# Engineering an Antibody Fv Against a Phage Recombination Protein

The starting design is an antibody Fv that the modelling cannot place reliably on its target, a recombination protein (possibly a single domain) from an unclassified Caudoviricetes phage. All structures and binding outcomes here come from computation, not experiment.

Target: MKADDPRRYPTYDDATLKRVIDELNGRIVQLQKAKQRAKLPQMQSELHAMRMEYKRREGAAKRAKYNGQHTTNPNEAG

Starting Fv: VH: DVQLQESGPSLVKPSQTLSLTCSVTGDSITSGEWSWIRKFPGNRLEYMGFVSSNGKTYYNPSLKSRISITRDTSKNQYYLDLNSVTTEDTATYYCANLNLGYWGQGTLVTVSA VL: DIVLTQSPATLSVTPGNSVSLSCRASQSVSFFLHWYQQKSHESPRLLIKYDSTRESGIPSRFSGSGSGTDFTLSINSVETEDFGMYFCQQLYSAPYTFGGGTKLEIK

Modelled complex:
Amino acid sequence: MKADDPRRYPTYDDATLKRVIDELNGRIVQLQKAKQRAKLPQMQSELHAMRMEYKRREGAAKRAKYNGQHTTNPNEAG
Amino acid sequence: DVQLQESGPSLVKPSQTLSLTCSVTGDSITSGEWSWIRKFPGNRLEYMGFVSSNGKTYYNPSLKSRISITRDTSKNQYYLDLNSVTTEDTATYYCANLNLGYWGQGTLVTVSA
Amino acid sequence: DIVLTQSPATLSVTPGNSVSLSCRASQSVSFFLHWYQQKSHESPRLLIKYDSTRESGIPSRFSGSGSGTDFTLSINSVETEDFGMYFCQQLYSAPYTFGGGTKLEIK
């Protein structure tokens, strides 16, 4: 969940968020090919914000997996 | 091949709780956002709320004190409870996954004495 | 809530002619706007997602355009099967509100 304003990033699960990011990226490429530049700054800003949220979720998932694997593991000192 | 189907009573008395089930096939409700929407007589659509992955919910503030959306992941079903209904709650109720564009067929619920 | 105002409320058109349907949002919804068709006694049918991406299986005569607050659904060469209700919906901020609809009818 986004920390500041979930309404700007509808509460998509991770798979849905990734799909929307991919669709937005594809649309940006389409608009660039068509030289339709008026929408690009806004769309690129939203893409950036969504990618930052997706990276935040990836980092949280890595920490959760690490904690589940390494909590109280004495061989971890390695 | 994702299908959503609403089920429940078509007639509910005022002051009772309207309870509906959405049965989902072809996809798991543990992923995505699963919504309830209703359409009033006169073609006005109202977004009611969702349940998403991890069981997180959102409710339209216009309904917040009366609405509950829950799920049973083992049955791949999610549910709408709307408390203390009045005749103004008469509508066709839809379950939907809006990001994938899947809607149920809709079920008319009439609130009448 | 973000209010979506659709105009006109009713649009009469002779088949073969082209039309544009308007949806104006009370604040920016970026590109998070869907268009639906709904015929009598049917569920809404998603036509256009995210402003201008046509859903699979939707004829190319349907197109979406716009940005921010002003959105347009265009239907080129209207066919008899196109008559019915059209709704816009924003998915930018919950509650994901709908417009009041435009009825497309035969002239």

Binder residues are marked HC (heavy chain) or LC (light chain), and unmarked residues belong to the target. Numbering is sequential along each chain. Each mutant is built on and compared with the current lead, initially the starting Fv.

## 1. Position 33 in CDR-H1

With HC p.Glu33Arg, predicted affinity falls. The substitution reverses a charge, but neither version docks convincingly, so contacts cannot explain the loss. The starting design remains the current lead.

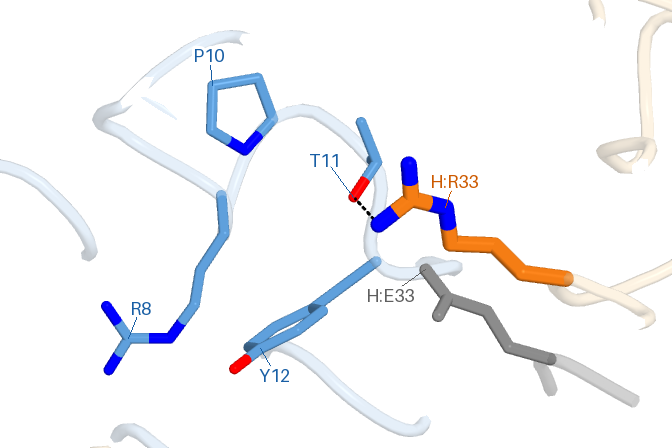
HC p.Glu33Arg near Arg8, Pro10, Thr11 and Tyr12, with the old side chain gray, the new one orange and target residues blue. Here and below, any dashes link polar atoms that lie close in one sampled model; the discussion ignores those that don't recur across predictions.

## 2. Position 91 in CDR-L3

LC p.Leu91Tyr makes predicted binding stronger. A defined pose emerges, in which LC Tyr91 rests against Tyr12 and forms a backbone hydrogen bond with it. The aromatic ring plausibly offers a broader packing surface than leucine. This mutant becomes the current lead.

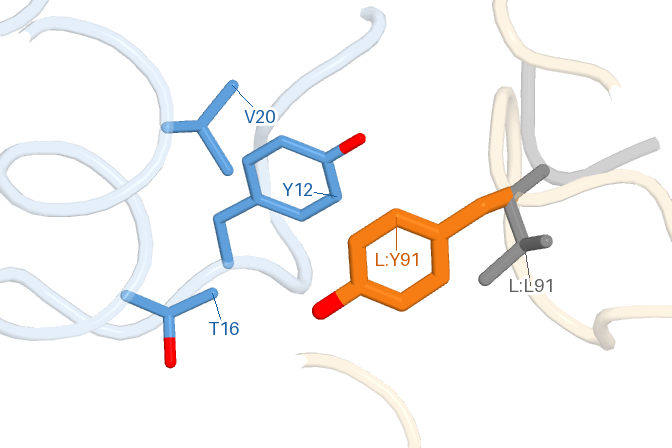
LC p.Leu91Tyr with Tyr12, Thr16 and Val20.

## 3. Position 91 in CDR-L3

For LC p.Tyr91Arg, computed binding is much lower. The ring that lay against Tyr12 is gone, and the pose becomes uncertain. A flexible, charged chain seems a poor replacement for that surface, and LC Tyr91 stays.

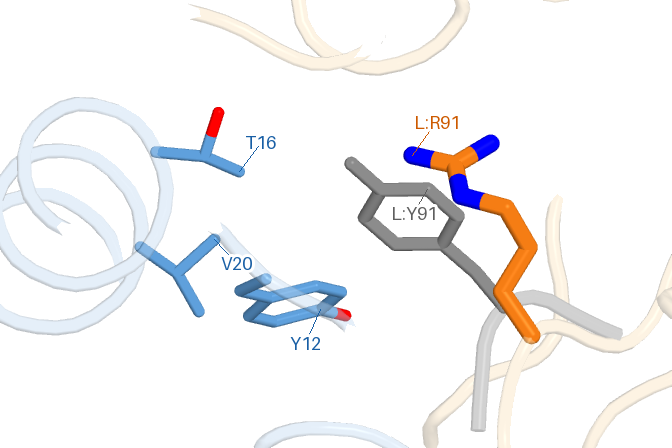
LC p.Tyr91Arg with Tyr12, Thr16 and Val20.

## 4. Position 50 in CDR-L2

Carrying LC p.Tyr50Arg, the modelled complex appears far less stable than the current lead. LC Tyr50 covers helical residues Val20, Glu23 and Leu24, hydrogen-bonds to Glu23 and makes a backbone hydrogen bond with Arg27. Tyrosine probably suits this mixed surface by combining a ring with a hydroxyl. Arginine yields no dependable pose and is dropped.

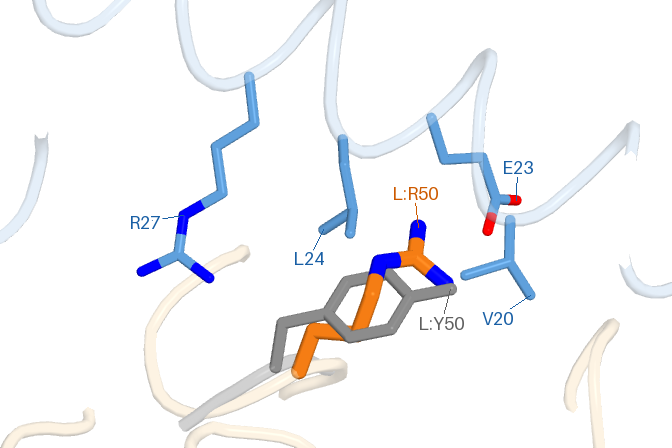
LC p.Tyr50Arg laid onto the earlier design's pose, with Val20, Glu23, Leu24 and Arg27.

## 5. Position 30 in CDR-L1

The predicted verdict on LC p.Ser30Tyr is a loss. LC Ser30 hydrogen-bonds to Gln42, whereas the mutant cannot be placed with confidence. Tyrosine may be too bulky for this site, and the serine stays.

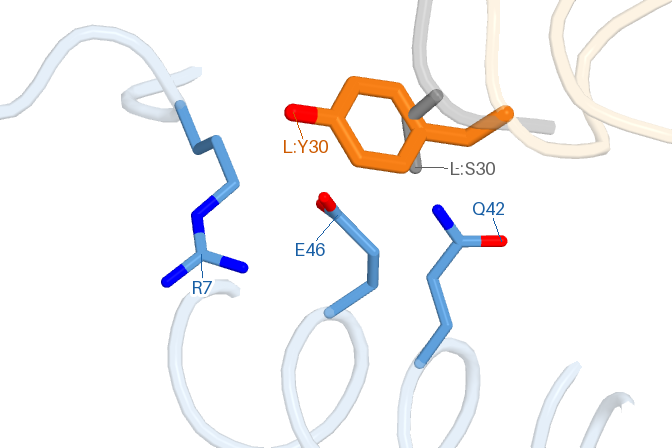
LC p.Ser30Tyr with Arg7, Gln42 and Glu46.

## 6. Position 92 in CDR-L3

The LC p.Tyr92Lys mutant is expected to bind about as well as the current lead. Packing and hydrogen bonding with Arg8 give way to a salt bridge with Glu46. Elsewhere, LC Tyr96 gains a hydrogen bond to the Thr11 backbone, while LC Asp51 loses its salt bridge with Arg27. These exchanges apparently cancel, and the substitution is not kept.

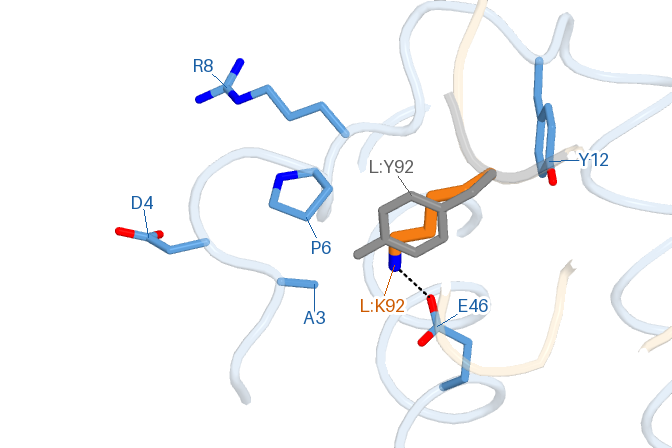
LC p.Tyr92Lys with Ala3, Asp4, Pro6, Arg8, Tyr12 and Glu46.

## 7. CDR-H2 and CDR-L1

With HC p.Ser52Tyr + LC p.Ser30His, predicted affinity falls sharply. In the current lead, HC Ser52 sits against Asp13 and LC Ser30 bonds to Gln42. With rings at both sites, no reliable pose remains. Crowding at either could be responsible, and both serines stay.

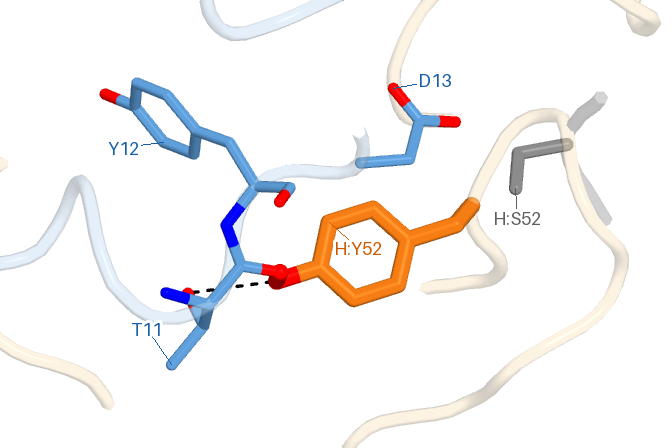
HC p.Ser52Tyr with Thr11, Tyr12 and Asp13.

## 8. CDR-H2 and the light-chain loops

HC p.Tyr58Thr + LC p.Phe31Met + LC p.Thr53Lys + LC p.Ala94Tyr makes computed binding weaker. HC Thr58 loses the tyrosine's packing against Thr11. LC Met31 keeps Leu24, Met43 and Glu46 but not Gln42. LC Lys53 meets Arg27 more fully, and LC Tyr94 touches Thr11 as alanine does. Lost aromatic packing may outweigh the rest, though no substitution is isolated. The set is discarded.

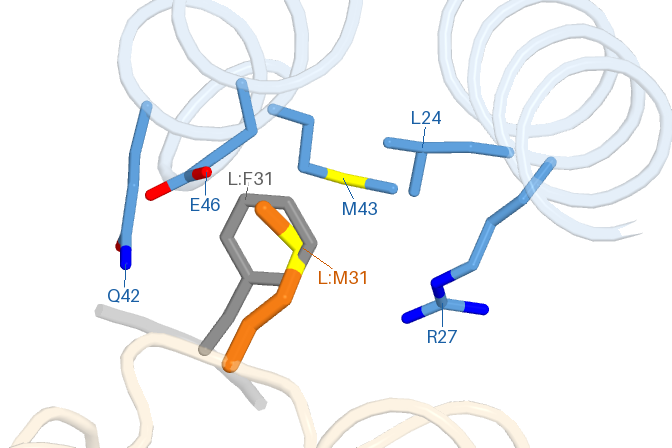
LC p.Phe31Met with Leu24, Arg27, Gln42, Met43 and Glu46.

## 9. CDR-H1 and CDR-L2

For HC p.Glu33Gln + LC p.Thr53Phe, predicted binding is higher. HC Glu33 contacts Tyr12, Asp13 and Thr16, but holds its negative charge near that of Asp13. Neutral glutamine removes this conflict while retaining only Thr16. LC Thr53 merely grazes Arg27, whereas phenylalanine spreads across Arg27, Leu31 and Met43.

Arg27 also gains a salt bridge to LC Glu55 and loses its bonds to LC Tyr50, LC Asp51 and LC Ser52. Charge relief, hydrophobic burial or both could explain the gain. The pair becomes the current lead.

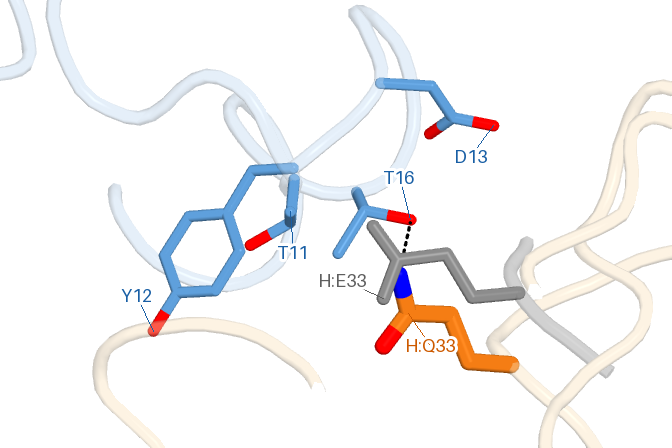
HC p.Glu33Gln with Thr11, Tyr12, Asp13 and Thr16.

## 10. Position 50 in CDR-L2

Carrying LC p.Tyr50Arg on this new background, the modelled complex appears far less stable. Arginine forms a salt bridge with Glu23, but gives up Leu24 and brings positive charge close to Arg27. HC Asn99 also loses its hydrogen bond to Arg19. The ion pair apparently cannot offset these costs, so LC Tyr50 stays.

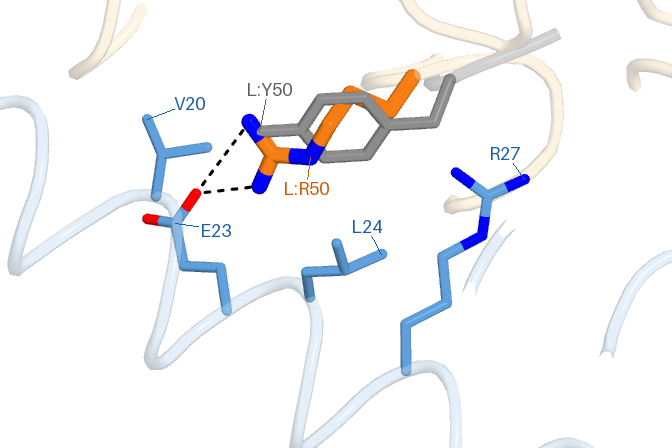
LC p.Tyr50Arg with Val20, Glu23, Leu24 and Arg27.

## 11. Positions 91 and 92 in CDR-L3

For LC p.Tyr91Arg + LC p.Tyr92Lys, the predicted verdict is a loss. LC Arg91 preserves the backbone hydrogen bond with Tyr12, and LC Lys92 replaces glancing contacts with a salt bridge to Glu46. Both LC Lys49 and the like-charged LC Glu55 approach Glu23, and HC Asn99 releases Arg19. Mutants 3 and 6 point to the arginine as the likelier cause. Neither substitution is kept.

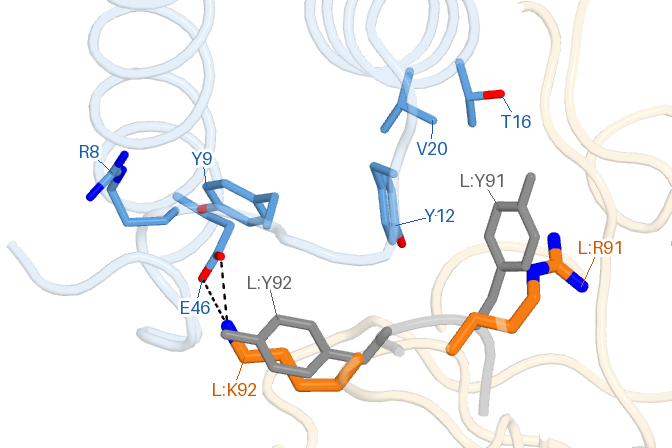
LC p.Tyr91Arg + LC p.Tyr92Lys with Arg8, Tyr9, Tyr12, Thr16, Val20 and Glu46.

## 12. Position 52 in CDR-L2

The LC p.Ser52Asp mutant is expected to bind less tightly than the current lead. Serine only brushes Lys39, while aspartate lies against it and forms salt bridges with Arg27 and Lys39. These contacts do not explain the loss, although stripping water from a carboxylate can be costly. The serine stays.

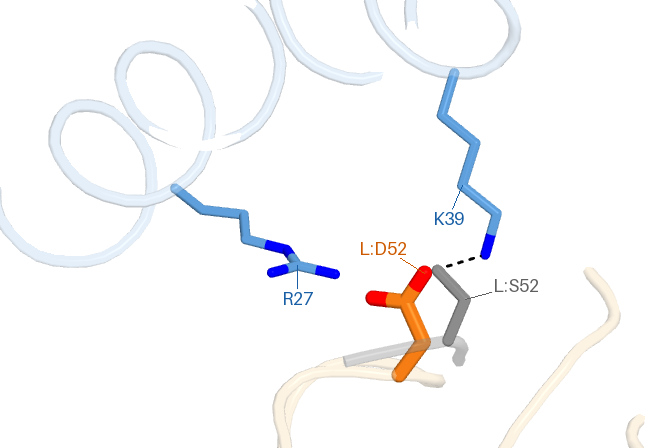
LC p.Ser52Asp with Arg27 and Lys39.

## 13. Position 96 in CDR-L3

With LC p.Tyr96Ala, predicted affinity stays roughly where it was. Alanine gives up packing against Tyr12, and LC Ala94 loses its backbone hydrogen bond with Thr11. Neighbours seem to compensate: LC Phe32 meets Tyr12, LC Tyr91 meets Thr11, and LC Tyr92 hydrogen-bonds to Glu46. The current lead is unchanged.

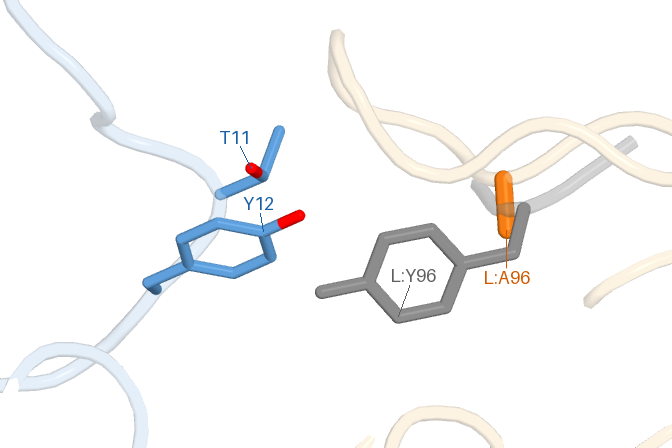
LC p.Tyr96Ala with Thr11 and Tyr12.

## 14. Position 91 in CDR-L3

LC p.Tyr91Gly makes modelled binding weaker. Glycine loses the backbone hydrogen bond and only skims Tyr12. Contacts also lapse between LC Tyr96 and Tyr12, LC Ala94 and Thr11, and HC Asn99 and Arg19. This spread suggests that the tyrosine helps organize the surrounding interface, and it stays.

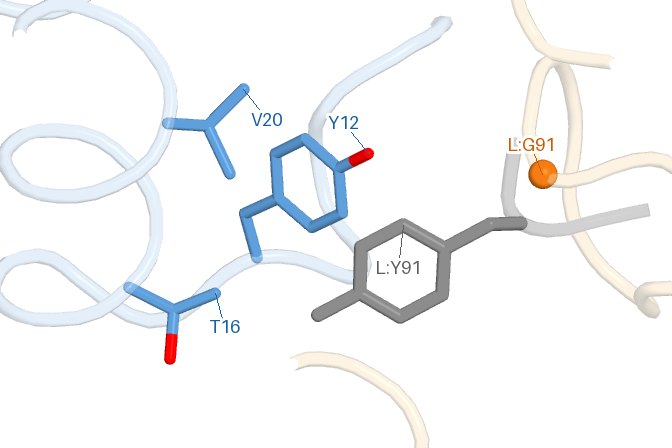
LC p.Tyr91Gly with Tyr12, Thr16 and Val20.

## 15. CDR-H3 and CDR-L2

For HC p.Asn99Asp + HC p.Leu100Glu + LC p.Tyr50His + LC p.Phe53Tyr, computed binding is much lower. Both new acids form salt bridges with Arg19, but HC Asp99 also sits near the like-charged Glu23. LC His50 lacks the tyrosine's Glu23 hydrogen bond and Leu24 packing. LC Tyr53 leaves Leu31 and Met43, and LC Glu55 loses its Arg27 salt bridge. Lost packing and repulsion may both contribute, but the blame cannot be divided. The set is discarded.

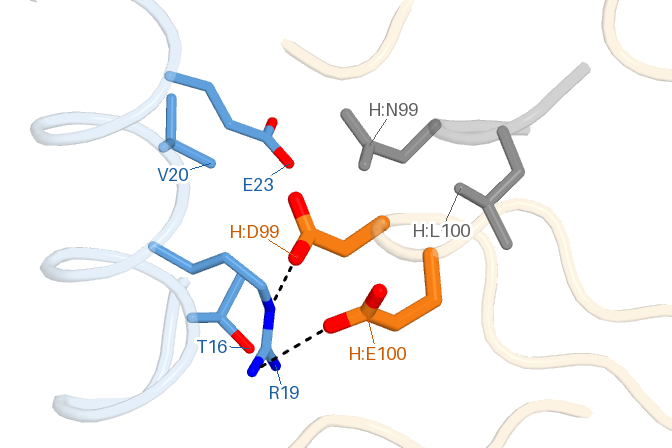
HC p.Asn99Asp + HC p.Leu100Glu with Thr16, Arg19, Val20 and Glu23.

## 16. Position 99 in CDR-H3

Carrying HC p.Asn99Leu, the modelled complex appears more stable than the current lead. A hydrogen bond to Arg19 is exchanged for packing against Arg19 and Val20. Leucine probably suits the nonpolar surface formed by the valine and the arginine's hydrocarbon stem. This mutant becomes the current lead.

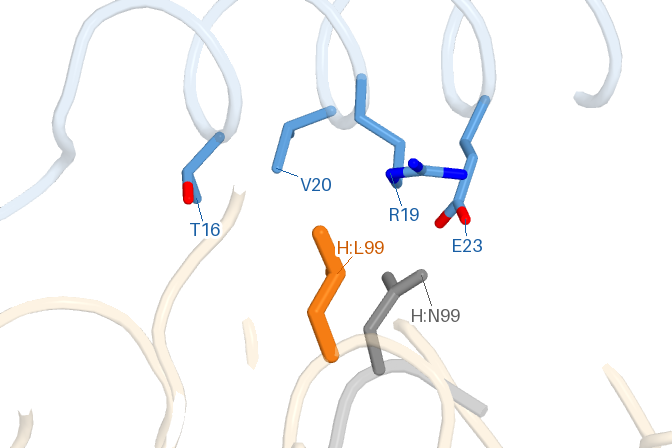
HC p.Asn99Leu with Thr16, Arg19, Val20 and Glu23.

## 17. CDR-H2, CDR-H3 and CDR-L3

The predicted verdict on HC p.Asn54Ser + HC p.Leu100Tyr + LC p.Tyr92Leu + LC p.Ser93Asp is a gain. HC Tyr100 turns a faint contact with Arg19 into a hydrogen bond. LC Leu92 settles against Arg7 and Tyr9, where tyrosine only brushes Tyr12 and Glu46. LC Asp93 remains peripheral, and neither residue at HC position 54 engages the target consistently.

HC Gln33 also picks up Tyr12 and Asp13, while HC Leu99 loses Val20. A closer fit to the target's N-terminal loop may help, but no single substitution can be credited. All four enter the current lead.

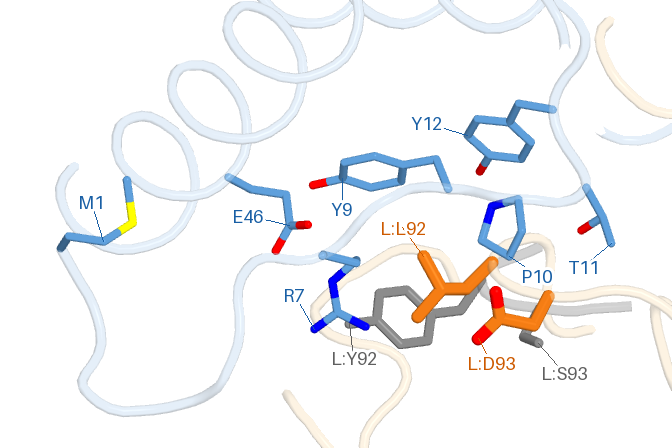
LC p.Tyr92Leu + LC p.Ser93Asp with Met1, Arg7, Tyr9, Pro10, Thr11, Tyr12 and Glu46.

## 18. CDR-H1, CDR-L1 and CDR-L3

The HC p.Gly32Lys + LC p.Phe31His + LC p.Leu92Arg + LC p.Ala94Thr mutant is expected to bind far less tightly. HC Lys32 finds no lasting partner, and LC His31 loses Leu24 and Glu46. LC Arg92 trades Arg7 for a salt bridge with Glu46, while LC Thr94 lacks the backbone hydrogen bond with Thr11. HC Gln33 also loses much of its hold on Thr11 through Asp13. The damage seems distributed, and none of these substitutions is kept.

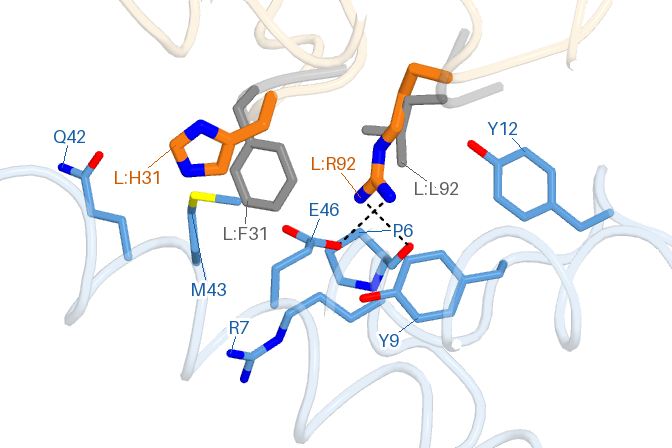
LC p.Phe31His + LC p.Leu92Arg with Pro6, Arg7, Tyr9, Tyr12, Gln42, Met43 and Glu46.

## The resulting design

Mutant 17, which inherits the substitutions of mutants 2, 9 and 16, is the best overall. Its interface is modelled with confidence, and its predicted binding far exceeds that of the starting Fv.

Final Fv: VH: DVQLQESGPSLVKPSQTLSLTCSVTGDSITSGQWSWIRKFPGNRLEYMGFVSSSGKTYYNPSLKSRISITRDTSKNQYYLDLNSVTTEDTATYYCANLLYGYWGQGTLVTVSA VL: DIVLTQSPATLSVTPGNSVSLSCRASQSVSFFLHWYQQKSHESPRLLIKYDSFRESGIPSRFSGSGSGTDFTLSINSVETEDFGMYFCQQYLDAPYTFGGGTKLEIK

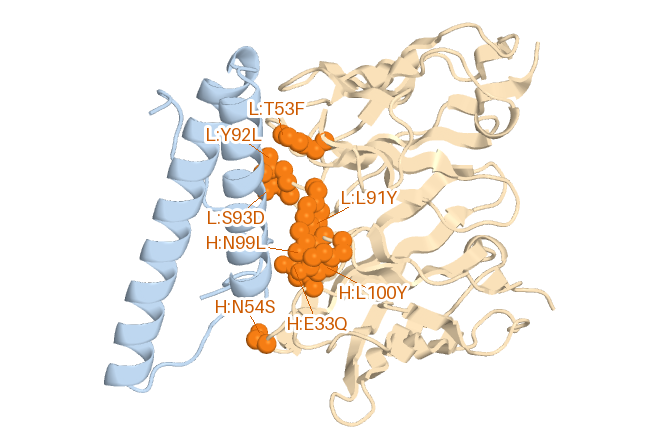
The final complex, with the target pale blue, the binder pale orange and side chains that differ from the start as orange spheres.

## What the predictions favor

Along the target loop from Arg7 to Asp13, the predictions favor uncharged packing and backbone hydrogen bonds. The clearest preference is for tyrosine at LC position 91, against Tyr12. Neutral HC Gln33 beside Asp13 and hydrophobic LC Leu92 against Arg7 and Tyr9 also fit, though each arrives with other substitutions. LC Tyr96 contacts this loop but appears replaceable.

On the helices, the models favor aromatic and nonpolar side chains: LC Tyr50 over Val20, Glu23 and Leu24, and HC Leu99 against Arg19. Grouped substitutions lend weaker support to LC Phe31 against Leu24 and Met43, LC Phe53 against Arg27, Leu31 and Met43, and HC Tyr100 as a hydrogen-bond partner for Arg19.

The predictions discourage arginine at LC positions 50 and 91 or HC position 33, and rings at LC position 30 and possibly HC position 52. Although this target is rich in charges, no mutant whose new side chain forms a salt bridge improves predicted binding, so packing is best not traded for an ion pair.